# An antibody Fv against a 2Fe-2S ferredoxin

The starting design is an antibody Fv modelled against the loops of a 2Fe-2S ferredoxin from Cytophagales. Every complex here is a computed model, and every binding outcome is a prediction drawn from it, not a measurement.

Target: MPKITIKNLNNQEVDLYDPNKSVLQHLGEAYIDWMQACGGKGRCTTCAMVVHNGTQYLNVLTAAEEKFKNLGRLNSNQRLACQCVASGDIVISTPEKYQLPHVNYSDN

Starting design: VH: QVQLKESGPGLVAPSQSLSITCTVSGLSLTRIDVNWVRQPPGKGLEWLGMIFRNDKIAYNSTLKSRLSISKDNSKSQIFLKMNSLQTIDDARYYCVRGENVNRGFAYWGQGTLVTVSA VL: QAVVTQESALTTSPGETVTLTCRSSTGAIEETHLMNWVQEKPDHLFTGLIGATESRIPGVPARFSGSLIGDKAALTITGAQTEDEAIYFCALGDKNLHVFGGGTKLTVL

The predicted pose of the binder on its target:
Amino acid sequence: MPKITIKNLNNQEVDLYDPNKSVLQHLGEAYIDWMQACGGKGRCTTCAMVVHNGTQYLNVLTAAEEKFKNLGRLNSNQRLACQCVASGDIVISTPEKYQLPHVNYSDN
Amino acid sequence: QVQLKESGPGLVAPSQSLSITCTVSGLSLTRIDVNWVRQPPGKGLEWLGMIFRNDKIAYNSTLKSRLSISKDNSKSQIFLKMNSLQTIDDARYYCVRGENVNRGFAYWGQGTLVTVSA
Amino acid sequence: QAVVTQESALTTSPGETVTLTCRSSTGAIEETHLMNWVQEKPDHLFTGLIGATESRIPGVPARFSGSLIGDKAALTITGAQTEDEAIYFCALGDKNLHVFGGGTKLTVL
């Protein structure tokens, strides 16, 4: 079973059990706190994730992601978790800009 | 079906302490964050604080010295304690849960009225 | 601490579109403030409408929508109903601290 590894949450693992659900949906169903100000609709960048490994397992950039990249709001190493479906293991982290004060992020 | 119900003393003497219990049914406290909010008579809402599912707590900074929030996962209860009550603390007190960090004020209890005696 | 300001009262008619706004004394409201909107009906019946700026709570009618307009958060009721007469509060979130606005009393005539 493919897994999400969240590097800056002490390498916490989340199972990618449904190939039709987004990375964001898997995080939410695993009770991982992640911002999604637009409700996962691709209209904002608060669900952004840094992708460290496994880019080849993610779908191509969506139109929403292309838009934010062209506006300079999405970095080259970032994808929107709500726009991504993963077919294999990925390693991600929560971008510093979107980190939540009550969450104990690790620096690994 | 998830429900929240506040239980409090009703009437409290000035300078005494308030204790309110929020009982949650239908969902484990390890899965939710709970806020405390009050509404003084004829006035708006004031956020008091919250306890996260990971047991961290945030308090309204102006009230922090008088507030204590805690929970008992085995009893499905969250507790609000407030010290040194005065008539300005007259209000209906609510426990409020979200679905996640993004939608924190989705579901409200009925509220419990607290009056600081004259 | 931020002061969150809302219109004190608005009047609309059934079928009309009305927009309520929420402004912060500390600056423009941004997506990271994760704005919530809450409805109060008699007697002290509170219901969440919107979280995360625009995300409708399950079961909330589609006529309610949330957005950012300029430096403000907005709640828009498209095709107002008589049962929408209520008091509406916004809640500003910033680094896990929350501040409610003063509330807008909406009258539907």

Binder residues carry H: or L: for the heavy or light chain, and target residues have no prefix. Numbering runs sequentially along each chain rather than following an antibody scheme.

The heavy chain meets H102 through CDR-H2 and lays CDR-H3 along the stretch from D33 to Q36. The light chain covers M35, A37 and C38, reaches Y98, P101 and H102, and forms salt bridges from L:E31 to R73 and from L:E54 to R43. Each mutant is made from, and compared with, the best design so far, the incumbent.

## The light-chain loops and their neighbours

The first mutant combines L:L34Y with L:N96Y and is predicted to weaken binding sharply. In the incumbent, L:L34 rests against M35 and A37, while L:N96 lies against P101 and H102 and hydrogen-bonds to the histidine. The mutant cannot be placed reliably. Tyrosine may be too bulky at either site, but the edits cannot be judged separately.

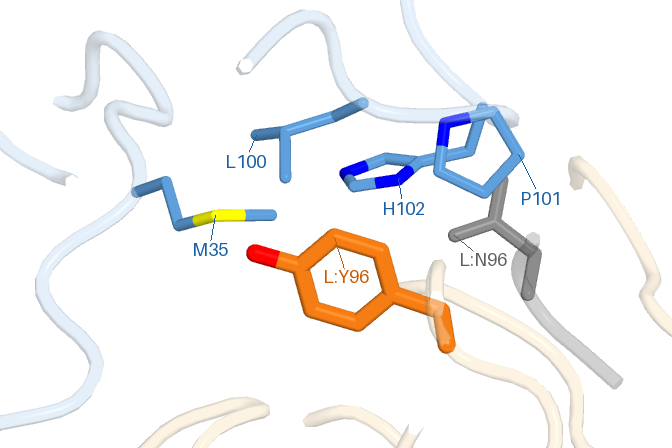
L:N96Y beside M35, L100, P101 and H102, with the old side chain gray, the new one orange and target residues blue. Only one of the repeated predictions is pictured each time, with dashes for its possible hydrogen bonds; only those that persist from model to model count as bonds in the text.

Pairing H:F52K with L:T32D is expected to hurt badly. H:F52 sits against H102, and L:T32 against M35 and Y98; after the edits, no trustworthy pose emerges. Both put charge where a neutral side chain was packing, which plausibly costs more in lost water than it repays.

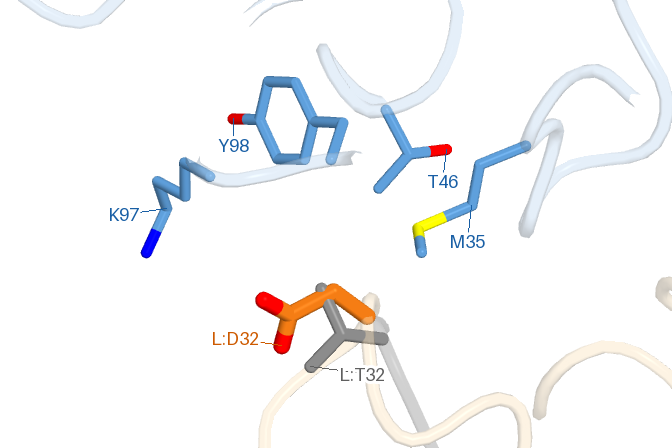
L:T32D with target residues M35, T46, K97 and Y98.

With L:E31R and L:S55I, the modelled interface deteriorates. The glutamate lay against C44 and paired with R73, whereas the arginine only grazes A37, C38, R43 and C44. The isoleucine settles against C38 and G39, where serine merely brushed G39, but L:E54 loses C38, L:T32 loses Y98, and H:K56 loses its bond to the H102 backbone. A positive charge near the target's arginines is a reasonable suspect, though it is not tested alone.

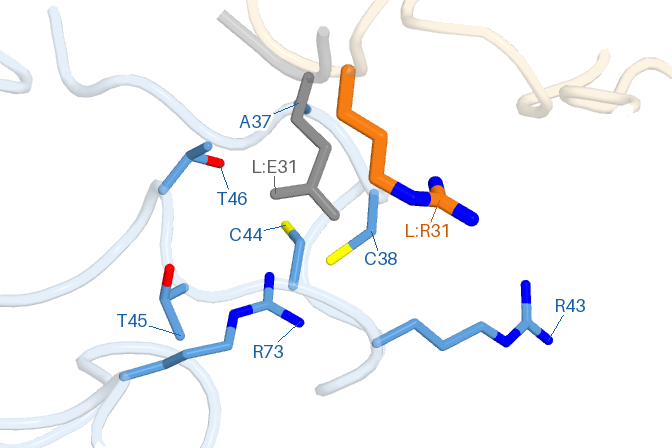
L:E31R among A37, C38, R43, C44 and R73.

## CDR-H3

H:V101L on its own makes the design much less likely to bind, by the model. The valine in this heavy-chain loop fits against D33 and L100, and with leucine the pose becomes uncertain. Since both are hydrophobic, I read this as a matter of shape: the site seems to suit a short, beta-branched side chain.

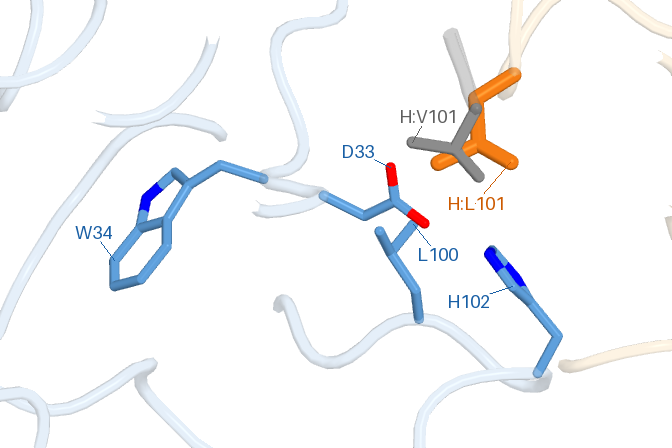
H:V101L with D33, W34, L100 and H102.

H:N54R together with H:N102E is predicted to diminish binding greatly. Both asparagines hydrogen-bond to target backbone, H:N54 at H102 and H:N102 at W34 and Q36, and the latter also lies against M35 and Q36. The mutant has no dependable pose. Longer, charged side chains probably struggle to reproduce such close polar contacts, though either edit could be responsible.

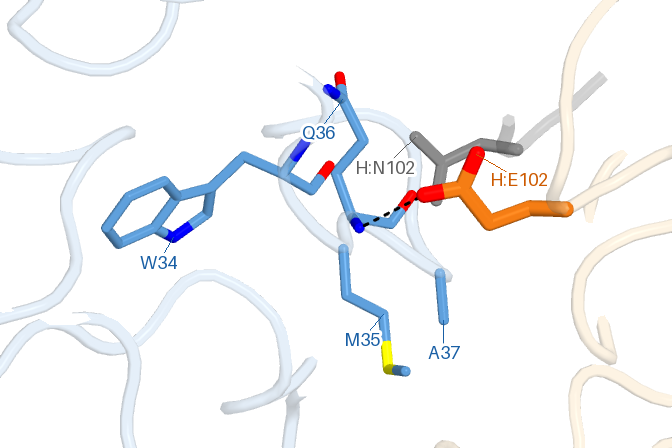
H:N102E beside W34, M35, Q36 and A37.

H:G104R is predicted to strengthen binding, and this mutant becomes the incumbent. The glycine has no lasting contact with the target, and the arginine only skims H102. Meanwhile L:N96 loses its packing and hydrogen bond with H102, and H:K56 its bond to that residue's backbone. The contacts do not explain the gain.

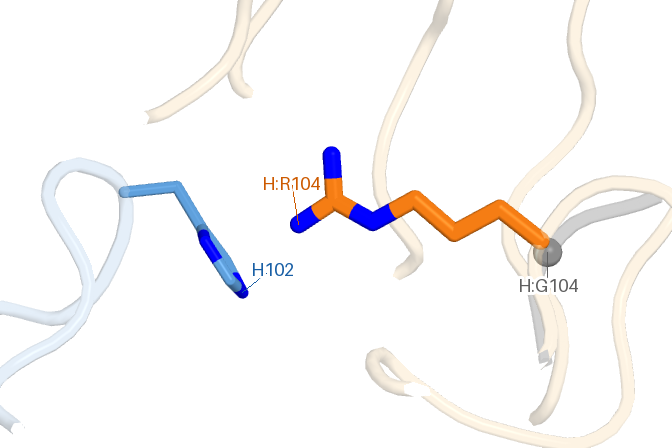
H:G104R near target H102.

On this new background, H:N102V is expected to hurt. Valine keeps the packing against Q36 but gives up M35 and the hydrogen bonds to the W34 and Q36 backbone. Further off, L:T32 slips from Y98 and L:E54 from C38. This single edit suggests that the asparagine's amide matters, since a hydrocarbon side chain of similar size cannot satisfy those backbone groups.

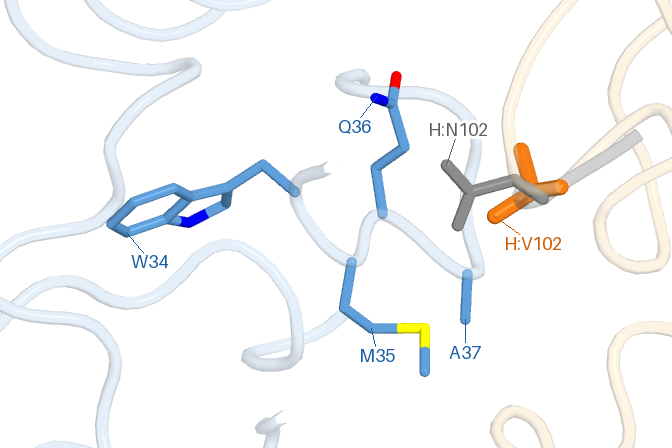
H:N102V against W34, M35, Q36 and A37.

## CDR-H2 and the light-chain face

The modelled interface deteriorates severely with H:F52L. Phenylalanine lies against H102, and with leucine the model finds no convincing pose. Hydrophobicity alone appears insufficient; a flat ring probably makes a better partner for the histidine's imidazole.

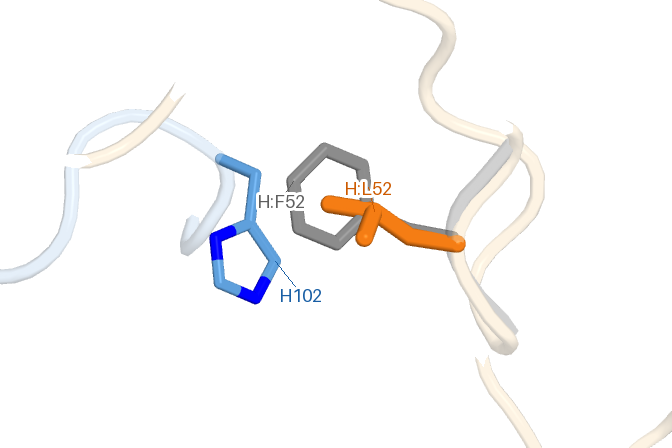
H:F52L near H102, with the mutant laid onto the earlier design's pose.

The mutant carrying H:R53F and L:K95R is far less likely to bind, by the model. H:R53 forms a salt bridge with D33 in the incumbent, and L:K95 leans on P101; the mutant's placement is too uncertain to read contacts from. Phenylalanine cannot pair with an aspartate, and arginine keeps lysine's charge but changes its shape. Either could matter.

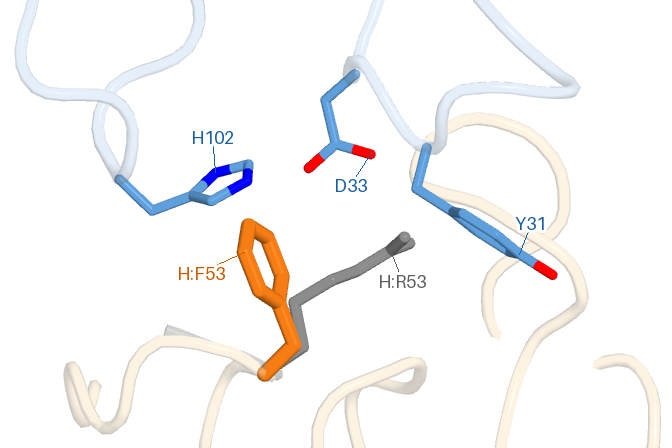
H:R53F with Y31, D33 and H102.

H:N102E returns, now alongside L:A52T, and the pair is predicted to weaken binding. Like valine, glutamate retains Q36 packing but loses M35 and the backbone hydrogen bonds. The threonine touches A37 as alanine did, while L:L34 comes away from A37. Glutamate has no side-chain hydrogen-bond donor, which fits the case for asparagine, although the threonine may share the cost.

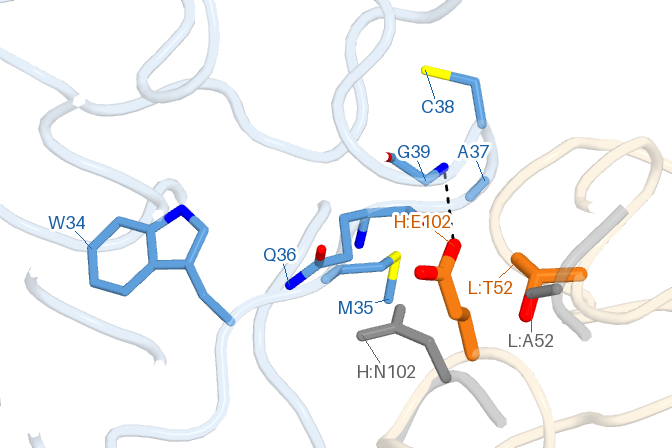
H:N102E and L:A52T along the target segment from W34 to G39.

L:S55N is predicted to boost binding and is carried forward. In CDR-L2, the serine only brushes A37, C38 and G39, whereas asparagine hydrogen-bonds to the backbone of Q36 and A37. H:V101 also gains a backbone hydrogen bond to D33, L:E31 shifts from C44 to A37, and L:L34 leaves A37. The slightly longer amide seems to reach backbone groups that serine misses and that isoleucine, tried earlier, could not bond with.

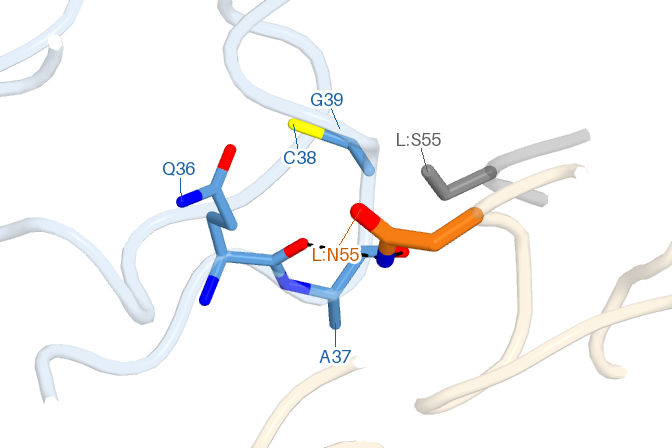
L:S55N beside Q36, A37, C38 and G39.

Combining H:R53T with L:T32I is expected to hurt a great deal. In the current incumbent H:R53 only grazes Y31 and D33, and threonine makes no lasting contact at all. Isoleucine at L:32 keeps Y98 but loses M35. These modest changes do not fully account for so large a drop.

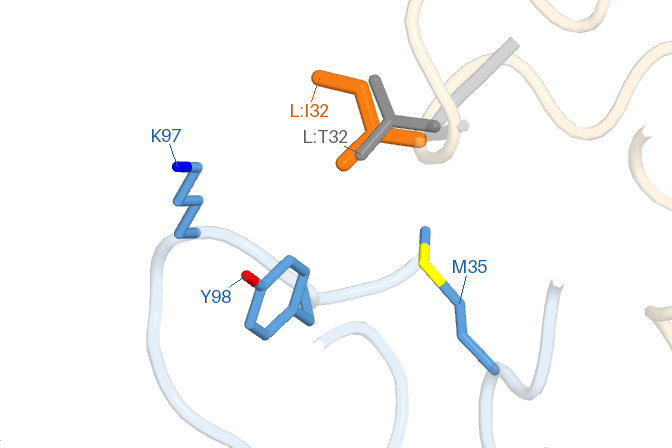
L:T32I with M35, K97 and Y98.

H:F52Q is predicted to weaken binding drastically. The ring that met H102 becomes a flexible amide, and the complex no longer settles into a credible pose. Leucine and glutamine each fare badly alone, as lysine does in a pair, so the aromatic ring is the likeliest thing they all lack.

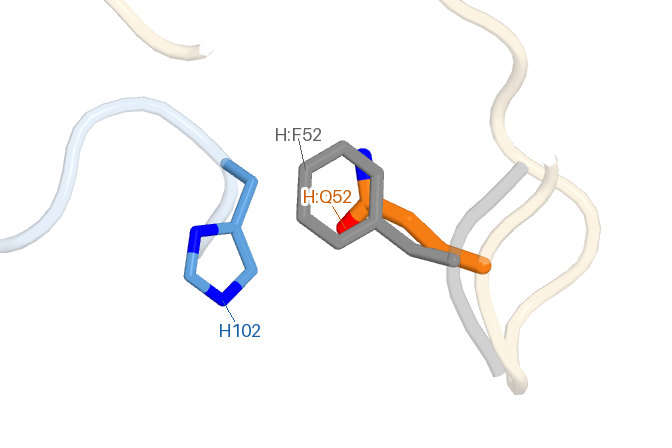
H:F52Q next to target H102.

## CDR-L3 and the heavy-chain edge

With L:N96D and L:L97V, the modelled interface improves, and the mutant takes over as incumbent. By this stage L:N96 lies against P101 and H102 without a hydrogen bond. Aspartate keeps that packing and bonds to both the backbone and side chain of H102, as suits a carboxylate facing NH groups. Neither leucine nor valine at L:97 holds a contact with the target. Aspartate is thus the more obvious explanation, but an indirect effect of valine cannot be excluded.

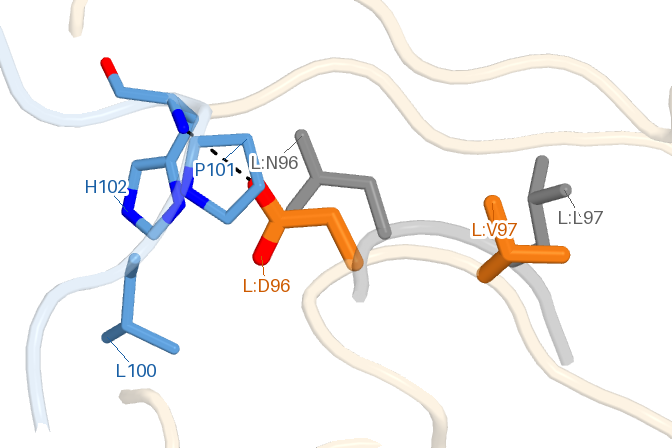
L:N96D and L:L97V near L100, P101 and H102.

H:R53F paired with H:N100D is predicted to diminish binding steeply. H:R53 now hydrogen-bonds to the Y31 backbone, while phenylalanine merely brushes D33. H:N100 grazes D33, and the aspartate loses even that, perhaps through charge repulsion. Backbone-directed bonds go too: H:V101 to D33, L:E54 to A37 and L:N55 to Q36. Regaining the L:E31 salt bridge with R73 and the packing of L:L34 and L:A52 on A37 does not compensate.

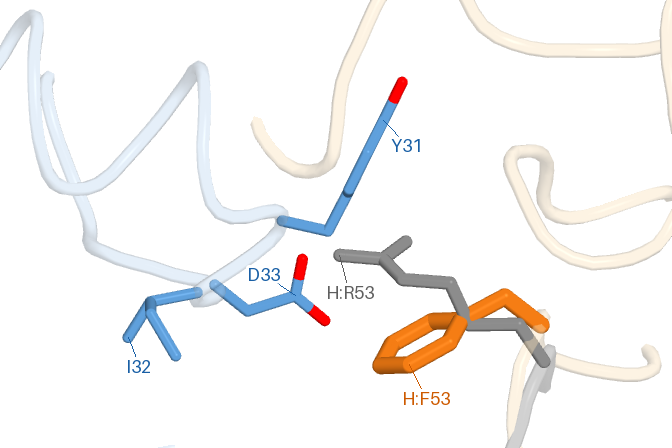
H:R53F beside Y31, I32 and D33.

## What the ferredoxin asks of a binder

The best design carries H:G104R, L:S55N, L:N96D and L:L97V. It has a confidently modelled interface and is predicted to bind far better than the start.

Final design: VH: QVQLKESGPGLVAPSQSLSITCTVSGLSLTRIDVNWVRQPPGKGLEWLGMIFRNDKIAYNSTLKSRLSISKDNSKSQIFLKMNSLQTIDDARYYCVRGENVNRRFAYWGQGTLVTVSA VL: QAVVTQESALTTSPGETVTLTCRSSTGAIEETHLMNWVQEKPDHLFTGLIGATENRIPGVPARFSGSLIGDKAALTITGAQTEDEAIYFCALGDKDVHVFGGGTKLTVL

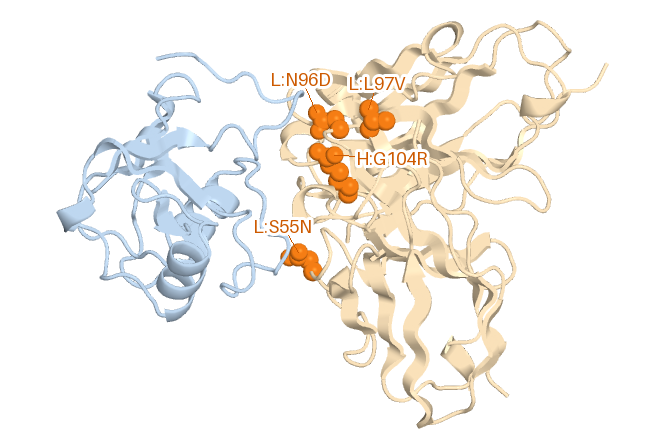
The whole final complex, with the target pale blue, the binder pale orange and side chains that differ from the start as orange spheres.

The predictions favor short polar side chains that meet the target's exposed backbone, with asparagine at H:102 and L:55 along W34 to A37. Around H102 they favor an aromatic ring at H:52 and aspartate at L:96, the latter tested only with L:V97; H:N54 adds a backbone bond there. Compact valine suits H:101, against D33, M35 and L100, and arginine is preferred at H:104 for reasons the contacts leave open.

On weaker evidence from paired edits, they favor keeping H:R53 near Y31 and D33, L:T32 against Y98, and L:E31 by A37 and C44, although its salt bridge is absent from the final model. The changes to avoid, by these predictions, are removing the ring at H:52, lengthening H:101 and replacing the amide at H:102. Tyrosines at L:34 and L:96, and new charges at L:32 or H:54, also look risky, though none is tested alone.